The target is arsenate reductase from a Thorarchaeota archaeon.

Target sequence: MKRILFVCTKNAARSQIAEGLLKLLGKAEYEVSSAGLEEAPEVHPLAITVLRERGFDSSGMYSKKIDEELLKQEFDLVVTVCDHAKDNCPLFPKAKKTIHWSVRDPAKKKGTYYELLEAFRKIRRELEKQIKSDIIDRL

Starting binder sequence: MSKREKIRKVLKEILASKSFDVWDVWSKLKTLDKELRYIVYEVLFEMWERKGGKLTDKDIDEIIEEVEKALKR

This is the structural model for those sequences.
């Protein structure tokens, strides 16, 4: 079983969507977590929506900050999913590999509710492609 | 307080603000249990779009009815 960590700034949207997608697509092959450099008050409800659209059980989703306990863990792969996280993520001394995906913050989209929802759907599709290419097909 | 009364109270608060920011609406629904909170949130935004961005206290009964339908599915 491979241990994968997704990291973004607040662990409210992008890293949550990535975690949920890999849990769906990777079945029992991966132990998947996500965390942020900062703690968001909550998971973004549209991150919940776009994962529920794929049949994901959202009941266990929560935001968390990188802490000392997480830094002690062994990871086969750590993925930073935004440029701020790439530049500011602490070293994971027991990570075998670290990679970066530059994914836009969908929550910064201005517009109607459905325009915002479509922004979240778009980054879900982008994350799914990256997961398949860089994790499932390579690990 | 009944589930229906809890929903009505929160809907009155949300509609009084006249703003449909996603985080603001989501935060105001925090008093509801997790699954109900999500269903009310989803129905609200679906109905907001259906009615052209205009919801008022007159729509509360319809919103509650749609929530109750969603809970039975």
């Amino acid at each position: 079983m491979k241990r994968i960590l997704f990291v973004c700034t607040k662990n409210a949207a992008r890293s949550q969507i990535a975690e949920g997608l890999l849990k769906l697509l990777g079945k029992a092959e991966y132990e998947v977590s996500s965390a942020g450099l900062e703690e968001a008050p909550e998971v973004h409800p549209l991150a919940i929506t776009v994962l529920r659209e794929r049949g994901f059980d959202s009941s266990g989703m929560y935001s968390k900050k990188i802490d000392e306990e997480l830094l002690k863990q062994e990871f086969d792969l750590v993925v930073t999913v935004c440029d701020h996280a790439k530049d500011n993520c602490p070293l994971f001394p027991k990570a075998k590999k670290t990679i970066h995906w530059s994914v836009r913050d969908p929550a910064k989209k201005k517009g109607t509710y459905y325009e915002l929802l479509e922004a979240f759907r778009k980054i879900r599709r982008e994350l799914e492609k990256q997961i398949k290419s860089d994790i499932i097909d390579r690990l | 307080m009944s589930k229906r009364e809890k929903i009505r109270k929160v809907l009155k608060e949300i509609l009084a603000s006249k703003s449909f920011d996603v985080w603001d609406v989501w935060s105001k629904l925090k008093t509801l249990d997790k699954e109900l909170r999500y269903i009310v949130y989803e129905v609200l935004f679906e109905m907001w779009e259906r009615k052209g961005g205009k919801l008022t206290d007159k729509d509360i009964d319809e919103i509650i009815e749609e929530v109750e339908k969603a809970l039975k599915r």

All structures and effects described here are computed predictions, and none has been confirmed by experiment.

## Step 1: Glu49

The first mutation changes the binder's glutamate 49 to isoleucine. The glutamate, on helix 3, rests against target Tyr113 and Tyr114. The model suggests that affinity is lower than before, so the starting binder remains the working design. Isoleucine touches only Tyr113, perhaps because its shorter, branched side chain cannot span the tyrosine pair.

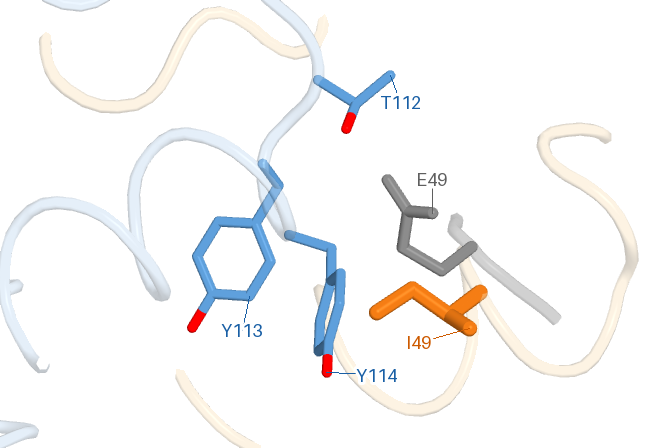
Glutamate 49 to isoleucine near target Thr112, Tyr113 and Tyr114, with the old side chain gray, the new one orange and target residues blue. Here and below, any dashes link polar atoms that lie close in one sampled model; the text goes by what most predictions agree on, which may be fewer bonds.

## Step 2: Tyr41

Binder tyrosine 41, which lies against target Pro45 from helix 3, is changed to phenylalanine. Predicted binding is up, and the mutation enters the working design. The ring now also meets target Leu46 and Tyr113, while binder Glu49 gains a hydrogen bond to the Tyr113 backbone and binder Val22 leaves Tyr113. Removing the hydroxyl probably lets the ring settle into this largely nonpolar patch.

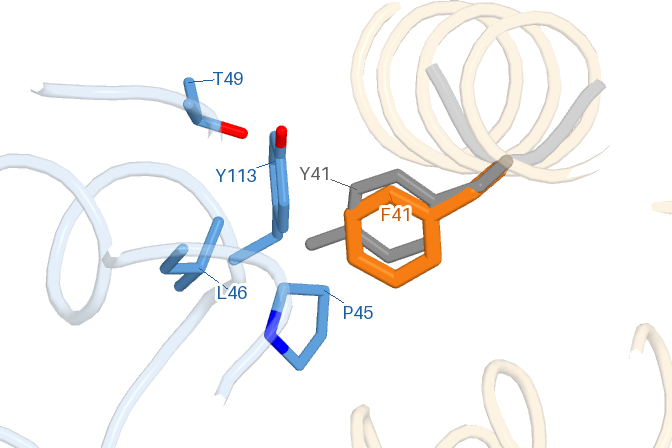
Tyrosine 41 to phenylalanine, with target Pro45, Leu46, Thr49 and Tyr113.

## Step 3: Val22

On binder helix 2, valine 22 now contacts target Leu116. Changing valine 22 to alanine greatly weakens predicted binding, and valine stays. Alanine sits against target Leu46 and Tyr113 instead. Binder Trp23 gains a hydrogen bond to target His44, but binder Trp26 loses target Ile48, Phe41 loses Tyr113, and Glu49 loses its backbone hydrogen bond. Valine's bulk may keep the surrounding interface in register.

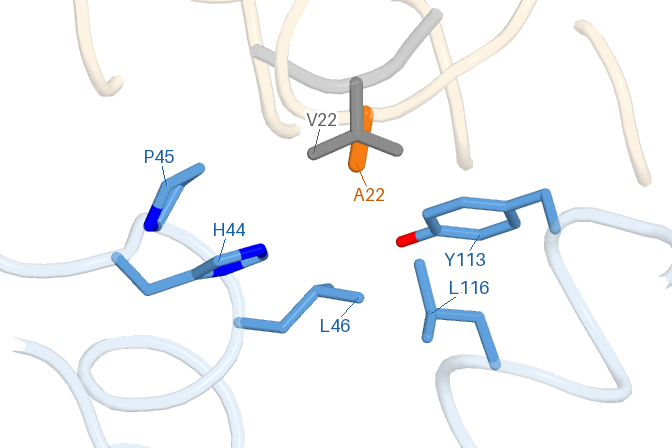
Valine 22 to alanine, with target His44, Pro45, Leu46, Tyr113 and Leu116.

## Step 4: Phe45

Binder phenylalanine 45, on helix 3 against target Tyr113, is changed to glutamine. Under this mutation, modelled binding is worse, so the working design is unchanged. Glutamine still reaches Tyr113, but a flexible polar amide is probably a poorer partner for the tyrosine than another aromatic ring.

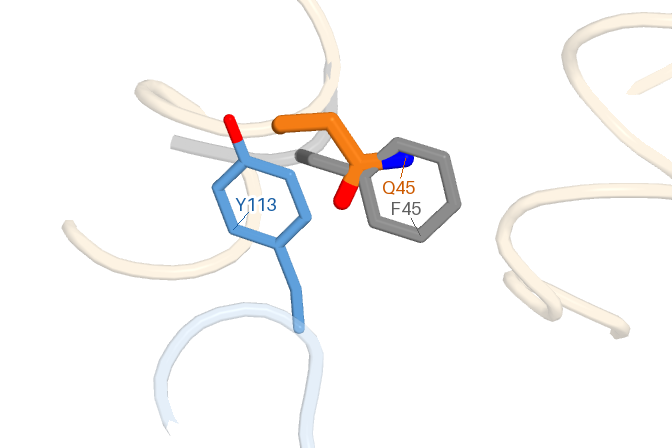
Phenylalanine 45 to glutamine, with target Tyr113.

## Step 5: Glu49

The binder's glutamate 49, which touches target Tyr113 and Tyr114 and hydrogen-bonds to the Tyr113 backbone, is changed to aspartate. For predicted binding the mutation is harmful, and it is set aside. Aspartate touches both tyrosines, but its hydrogen bond goes to the Tyr114 backbone. With the charge conserved, the result suggests that side-chain length matters.

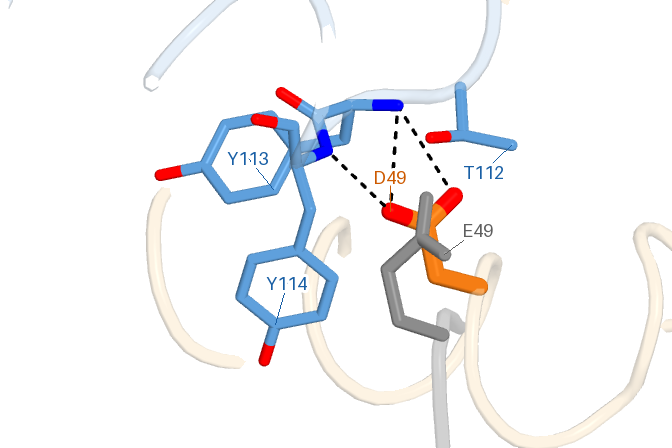
Glutamate 49 to aspartate, with target Thr112, Tyr113 and Tyr114.

## Step 6: Arg37

Binder arginine 37, on helix 3, forms a salt bridge with target Glu42. The variant with arginine 37 changed to histidine is predicted to be a severely compromised binder and is dropped. Histidine makes no lasting contact with the target, and the salt bridge from binder Glu35 to target Arg52 also disappears. Shorter and mostly uncharged, histidine is unlikely to replace arginine opposite a carboxylate.

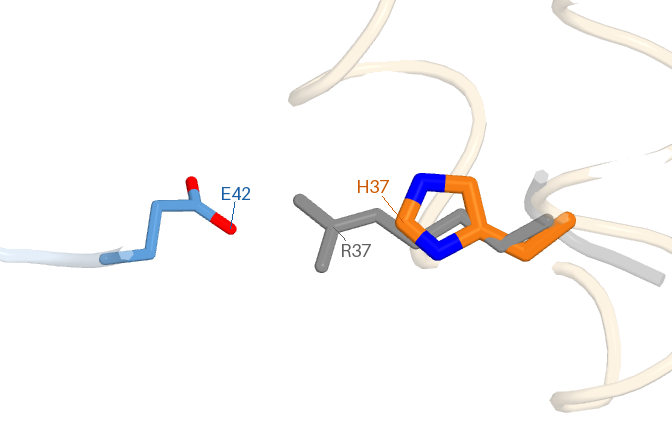
Arginine 37 to histidine, with target Glu42.

## Step 7: Val22

Binder valine 22, in contact with target Leu116, is changed to threonine. The model puts affinity far lower than before, and valine is retained. Threonine touches target Leu116 and Tyr113, but binder Phe41 loses target Leu46 and binder Glu49 loses its bond to the Tyr113 backbone. Threonine has nearly the shape of valine, so its hydroxyl is the likely liability in these nonpolar surroundings.

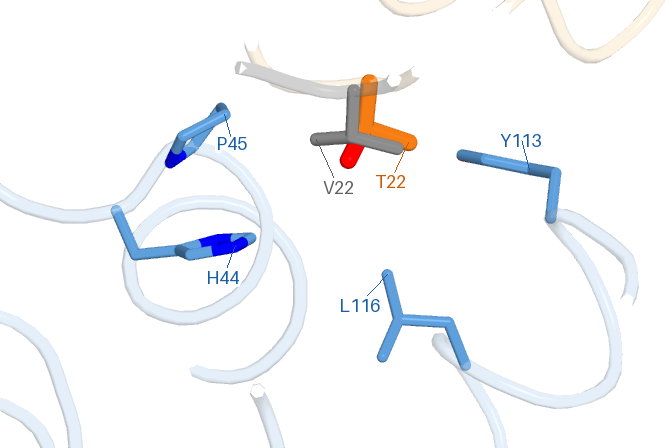
Valine 22 to threonine, with target His44, Pro45, Tyr113 and Leu116.

## Step 8: Val22

The same neighbor of target Leu116, binder valine 22, is changed to serine. Predicted binding is sharply down, and the mutation is discarded. The model cannot place the variant on the target with confidence, so no new contacts can be assigned. Serine is both smaller and more polar than valine, combining the suspected drawbacks of alanine and threonine.

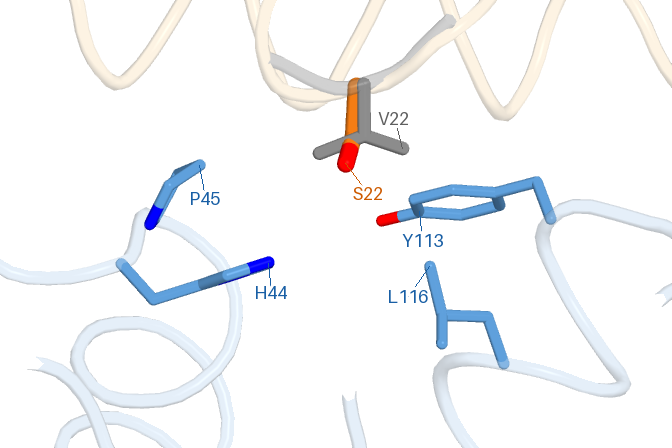
Valine 22 to serine, laid onto the earlier design's pose, with target His44, Pro45, Tyr113 and Leu116.

## Step 9: Val22

Binder valine 22, still against target Leu116, is changed to histidine. This greatly weakens predicted binding and leaves the working design as it is. No reliable bound arrangement emerges. A larger, polar ring plausibly fits badly where a compact hydrocarbon sat.

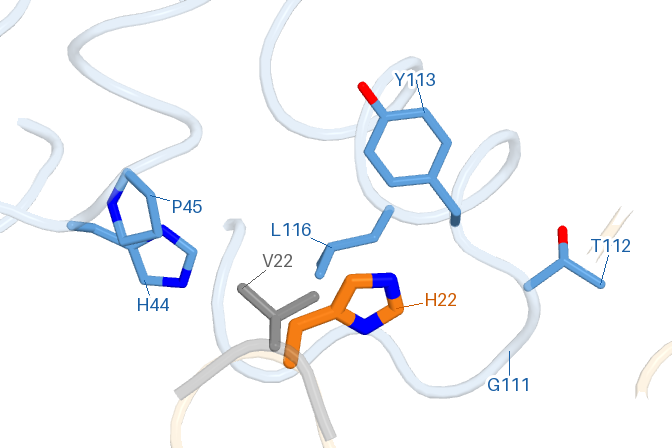
Valine 22 to histidine, with nearby target residues including Pro45, Tyr113 and Leu116.

## Step 10: Lys34

Binder lysine 34, on helix 3, only grazes target Ser59. With lysine 34 changed to phenylalanine, modelled binding is better, and Phe34 joins Phe41 in the working design. The ring lies across target Ile48, Ser58 and Ser59. It probably buries surface that the mobile, charged lysine left mostly uncovered.

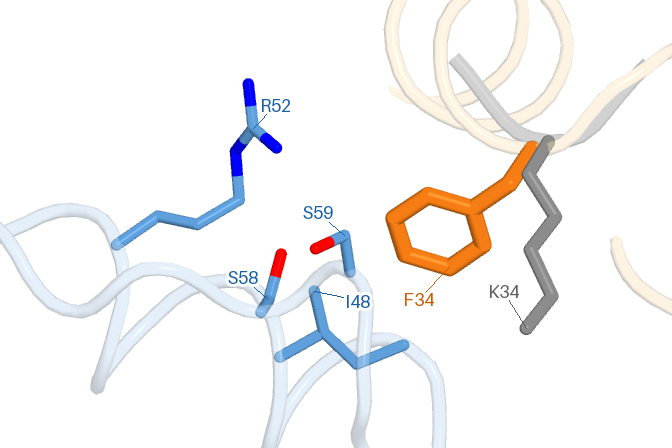
Lysine 34 to phenylalanine, with target Ile48, Arg52, Ser58 and Ser59.

## Step 11: Trp26

Binder tryptophan 26, on helix 2, hydrogen-bonds to target Glu42 and rests on target Pro45 and Ile48. Changing tryptophan 26 to phenylalanine is very harmful to predicted binding, so tryptophan stays. Phenylalanine touches Glu42 and Pro45, but both the hydrogen bond and the Ile48 contact are gone. The indole's NH and its larger surface may each contribute, and this mutation does not separate them.

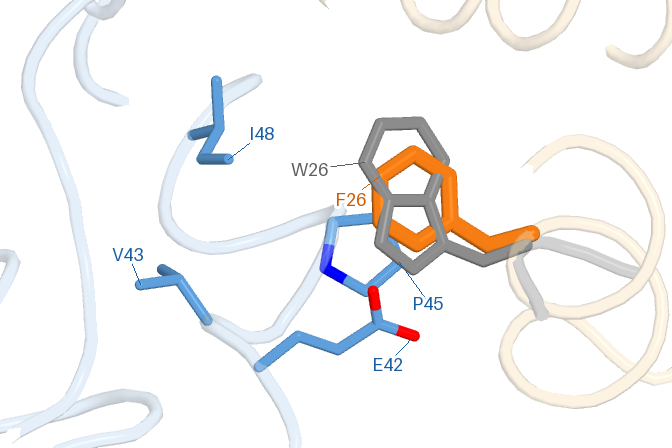
Tryptophan 26 to phenylalanine, with target Glu42, Val43, Pro45 and Ile48.

## Step 12: Val22

Binder valine 22 to serine is tried again, now with Phe34 present and the valine touching target Pro45 and Leu116. The variant is predicted to be a much poorer binder and is not kept. Its placement is once more uncertain, suggesting that the added ring cannot make up for losing valine's nonpolar bulk.

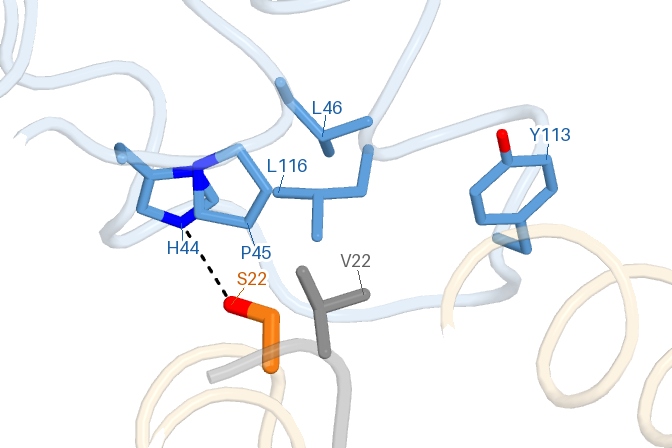
Valine 22 to serine, with target His44, Pro45, Leu46, Tyr113 and Leu116.

## Step 13: Tyr38

Binder tyrosine 38, on helix 3, contacts target Ile48, Thr49 and Arg52 and hydrogen-bonds to Thr49. The model suggests that changing tyrosine 38 to alanine raises affinity, and the mutation is carried forward. Alanine touches only Arg52. However, the binder's own Glu42, one helical turn away, now contacts and hydrogen-bonds to target Thr49 and forms a salt bridge with target Arg52. Removing the ring appears to make room for a better-matched partner.

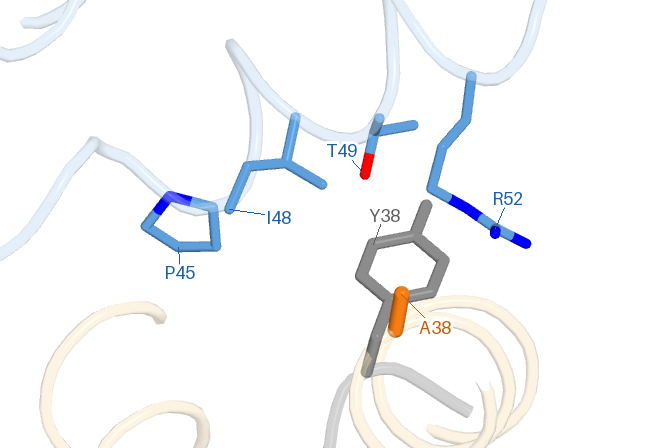
Tyrosine 38 to alanine, with target Pro45, Ile48, Thr49 and Arg52.

## Step 14: Ile7

Binder isoleucine 7, on helix 1 and without persistent target contacts, is changed to alanine. Predicted binding is essentially flat, and the working design keeps isoleucine. Alanine does not engage the target either, as expected for a position away from the interface.

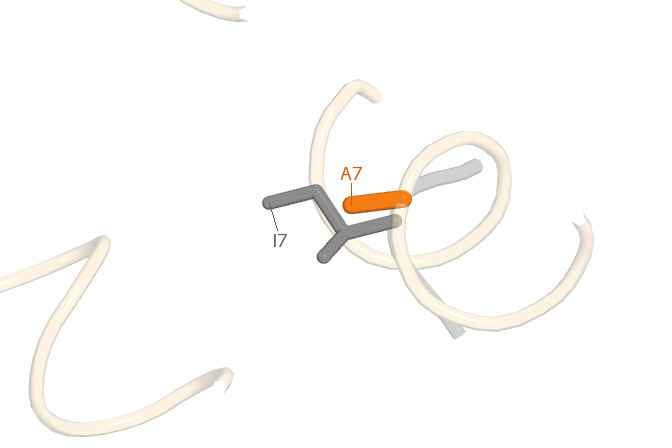
Isoleucine 7 to alanine, with no target residue close enough to be drawn.

## Step 15: Glu49

Binder glutamate 49, touching target Tyr113 and Tyr114 and bonded to the Tyr113 backbone, is changed to proline. This weakens predicted binding and is not adopted. Proline retains only Tyr114, and binder Glu42 loses its hydrogen bond to target Thr49. Like isoleucine and aspartate, proline lacks glutamate's reach, and it may also distort the helix.

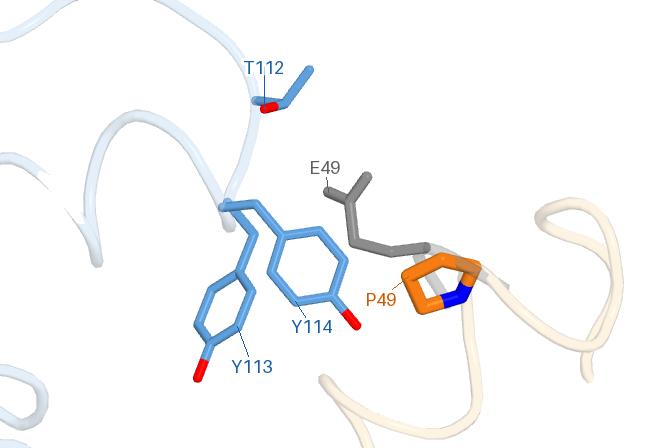
Glutamate 49 to proline, with target Thr112, Tyr113 and Tyr114.

## Step 16: Trp23

Binder tryptophan 23, on helix 2, lies against target Glu42, His44 and Pro45. With tryptophan 23 changed to methionine, modelled binding is about the same, and tryptophan remains. Methionine keeps His44 and Pro45, while binder Lys30 comes into contact with target Glu42. The large ring seems dispensable here.

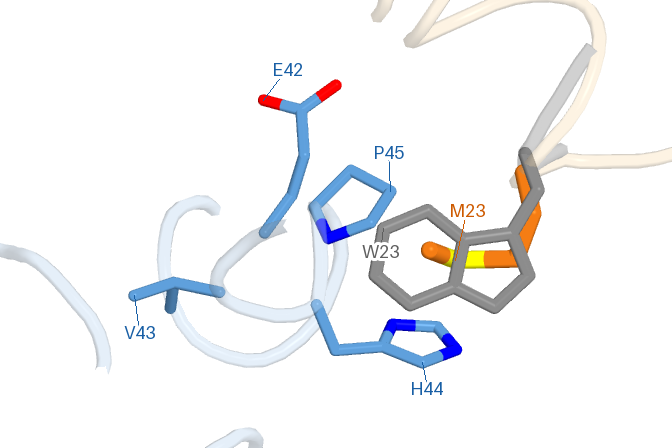
Tryptophan 23 to methionine, with target Glu42, Val43, His44 and Pro45.

## Step 17: Glu42

The binder's glutamate 42, on helix 3, hydrogen-bonds to target Thr49 and pairs with target Arg52. Changing glutamate 42 to glutamine is detrimental to predicted binding, so glutamate is kept. Glutamine only brushes target Thr49 and Tyr113, and binder Phe41 loses Tyr113. Because the two side chains are similar in size, the lost charge and salt bridge are the likely cause.

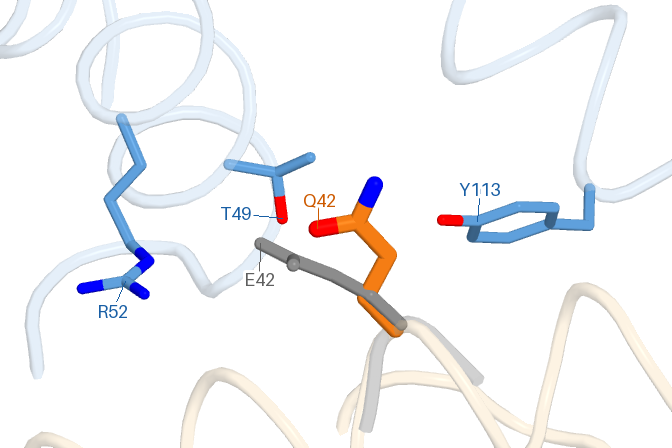
Binder glutamate 42 to glutamine, with target Thr49, Arg52 and Tyr113.

## Step 18: Trp23

Binder tryptophan 23, against target Glu42, His44 and Pro45, is changed to valine. The variant is predicted to bind about as well as the working design and does not replace it. Valine touches only His44, binder Val22 loses target Leu116, and binder Glu42 loses its hydrogen bond to target Thr49. The contacts do not explain why these losses are tolerated.

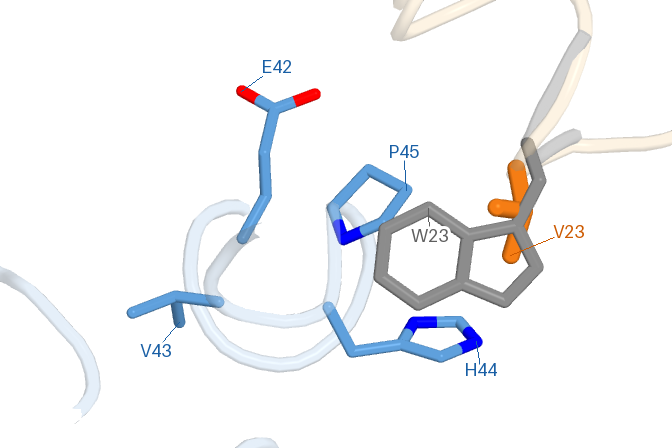
Tryptophan 23 to valine, with target Glu42, Val43, His44 and Pro45.

## The final design

The best design overall carries tyrosine 41 to phenylalanine, lysine 34 to phenylalanine and tyrosine 38 to alanine. It is predicted to bind far better than the starting binder, and its interface is modelled with confidence.

Final binder sequence: MSKREKIRKVLKEILASKSFDVWDVWSKLKTLDFELRAIVFEVLFEMWERKGGKLTDKDIDEIIEEVEKALKR

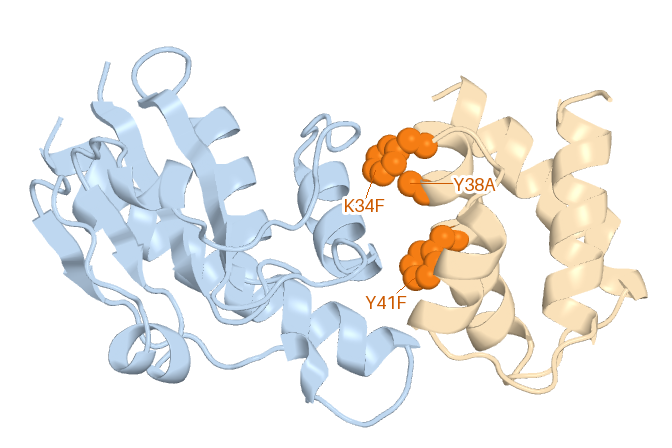
The whole final complex, with the target pale blue, the binder pale orange and the side chains that differ from the start as orange spheres.

The predictions favor a nonpolar core on binder helices 2 and 3: a compact valine at 22 beside target Leu116, phenylalanine at 41 over target Pro45, Leu46 and Tyr113, and an aromatic ring at 45 against Tyr113. Another phenylalanine, at 34, extends coverage to target Ile48, Ser58 and Ser59.

Around this core they favor specific polar pairings. Binder Trp26 and Arg37 engage target Glu42, and binder Glu49 reaches the target's Tyr113 and Tyr114. A small residue at binder position 38 appears to let binder Glu42 meet target Thr49 and Arg52. Binder position 23 tolerates smaller nonpolar side chains despite its contacts.

The predictions disfavor smaller or polar replacements for binder Val22 most consistently, and they strongly penalize losing the indole at 26 or the arginine at 37. Other binder changes to avoid are a polar group at 41 or 45, a bulky tyrosine at 38, a neutral amide at 42 and a shorter side chain at 49.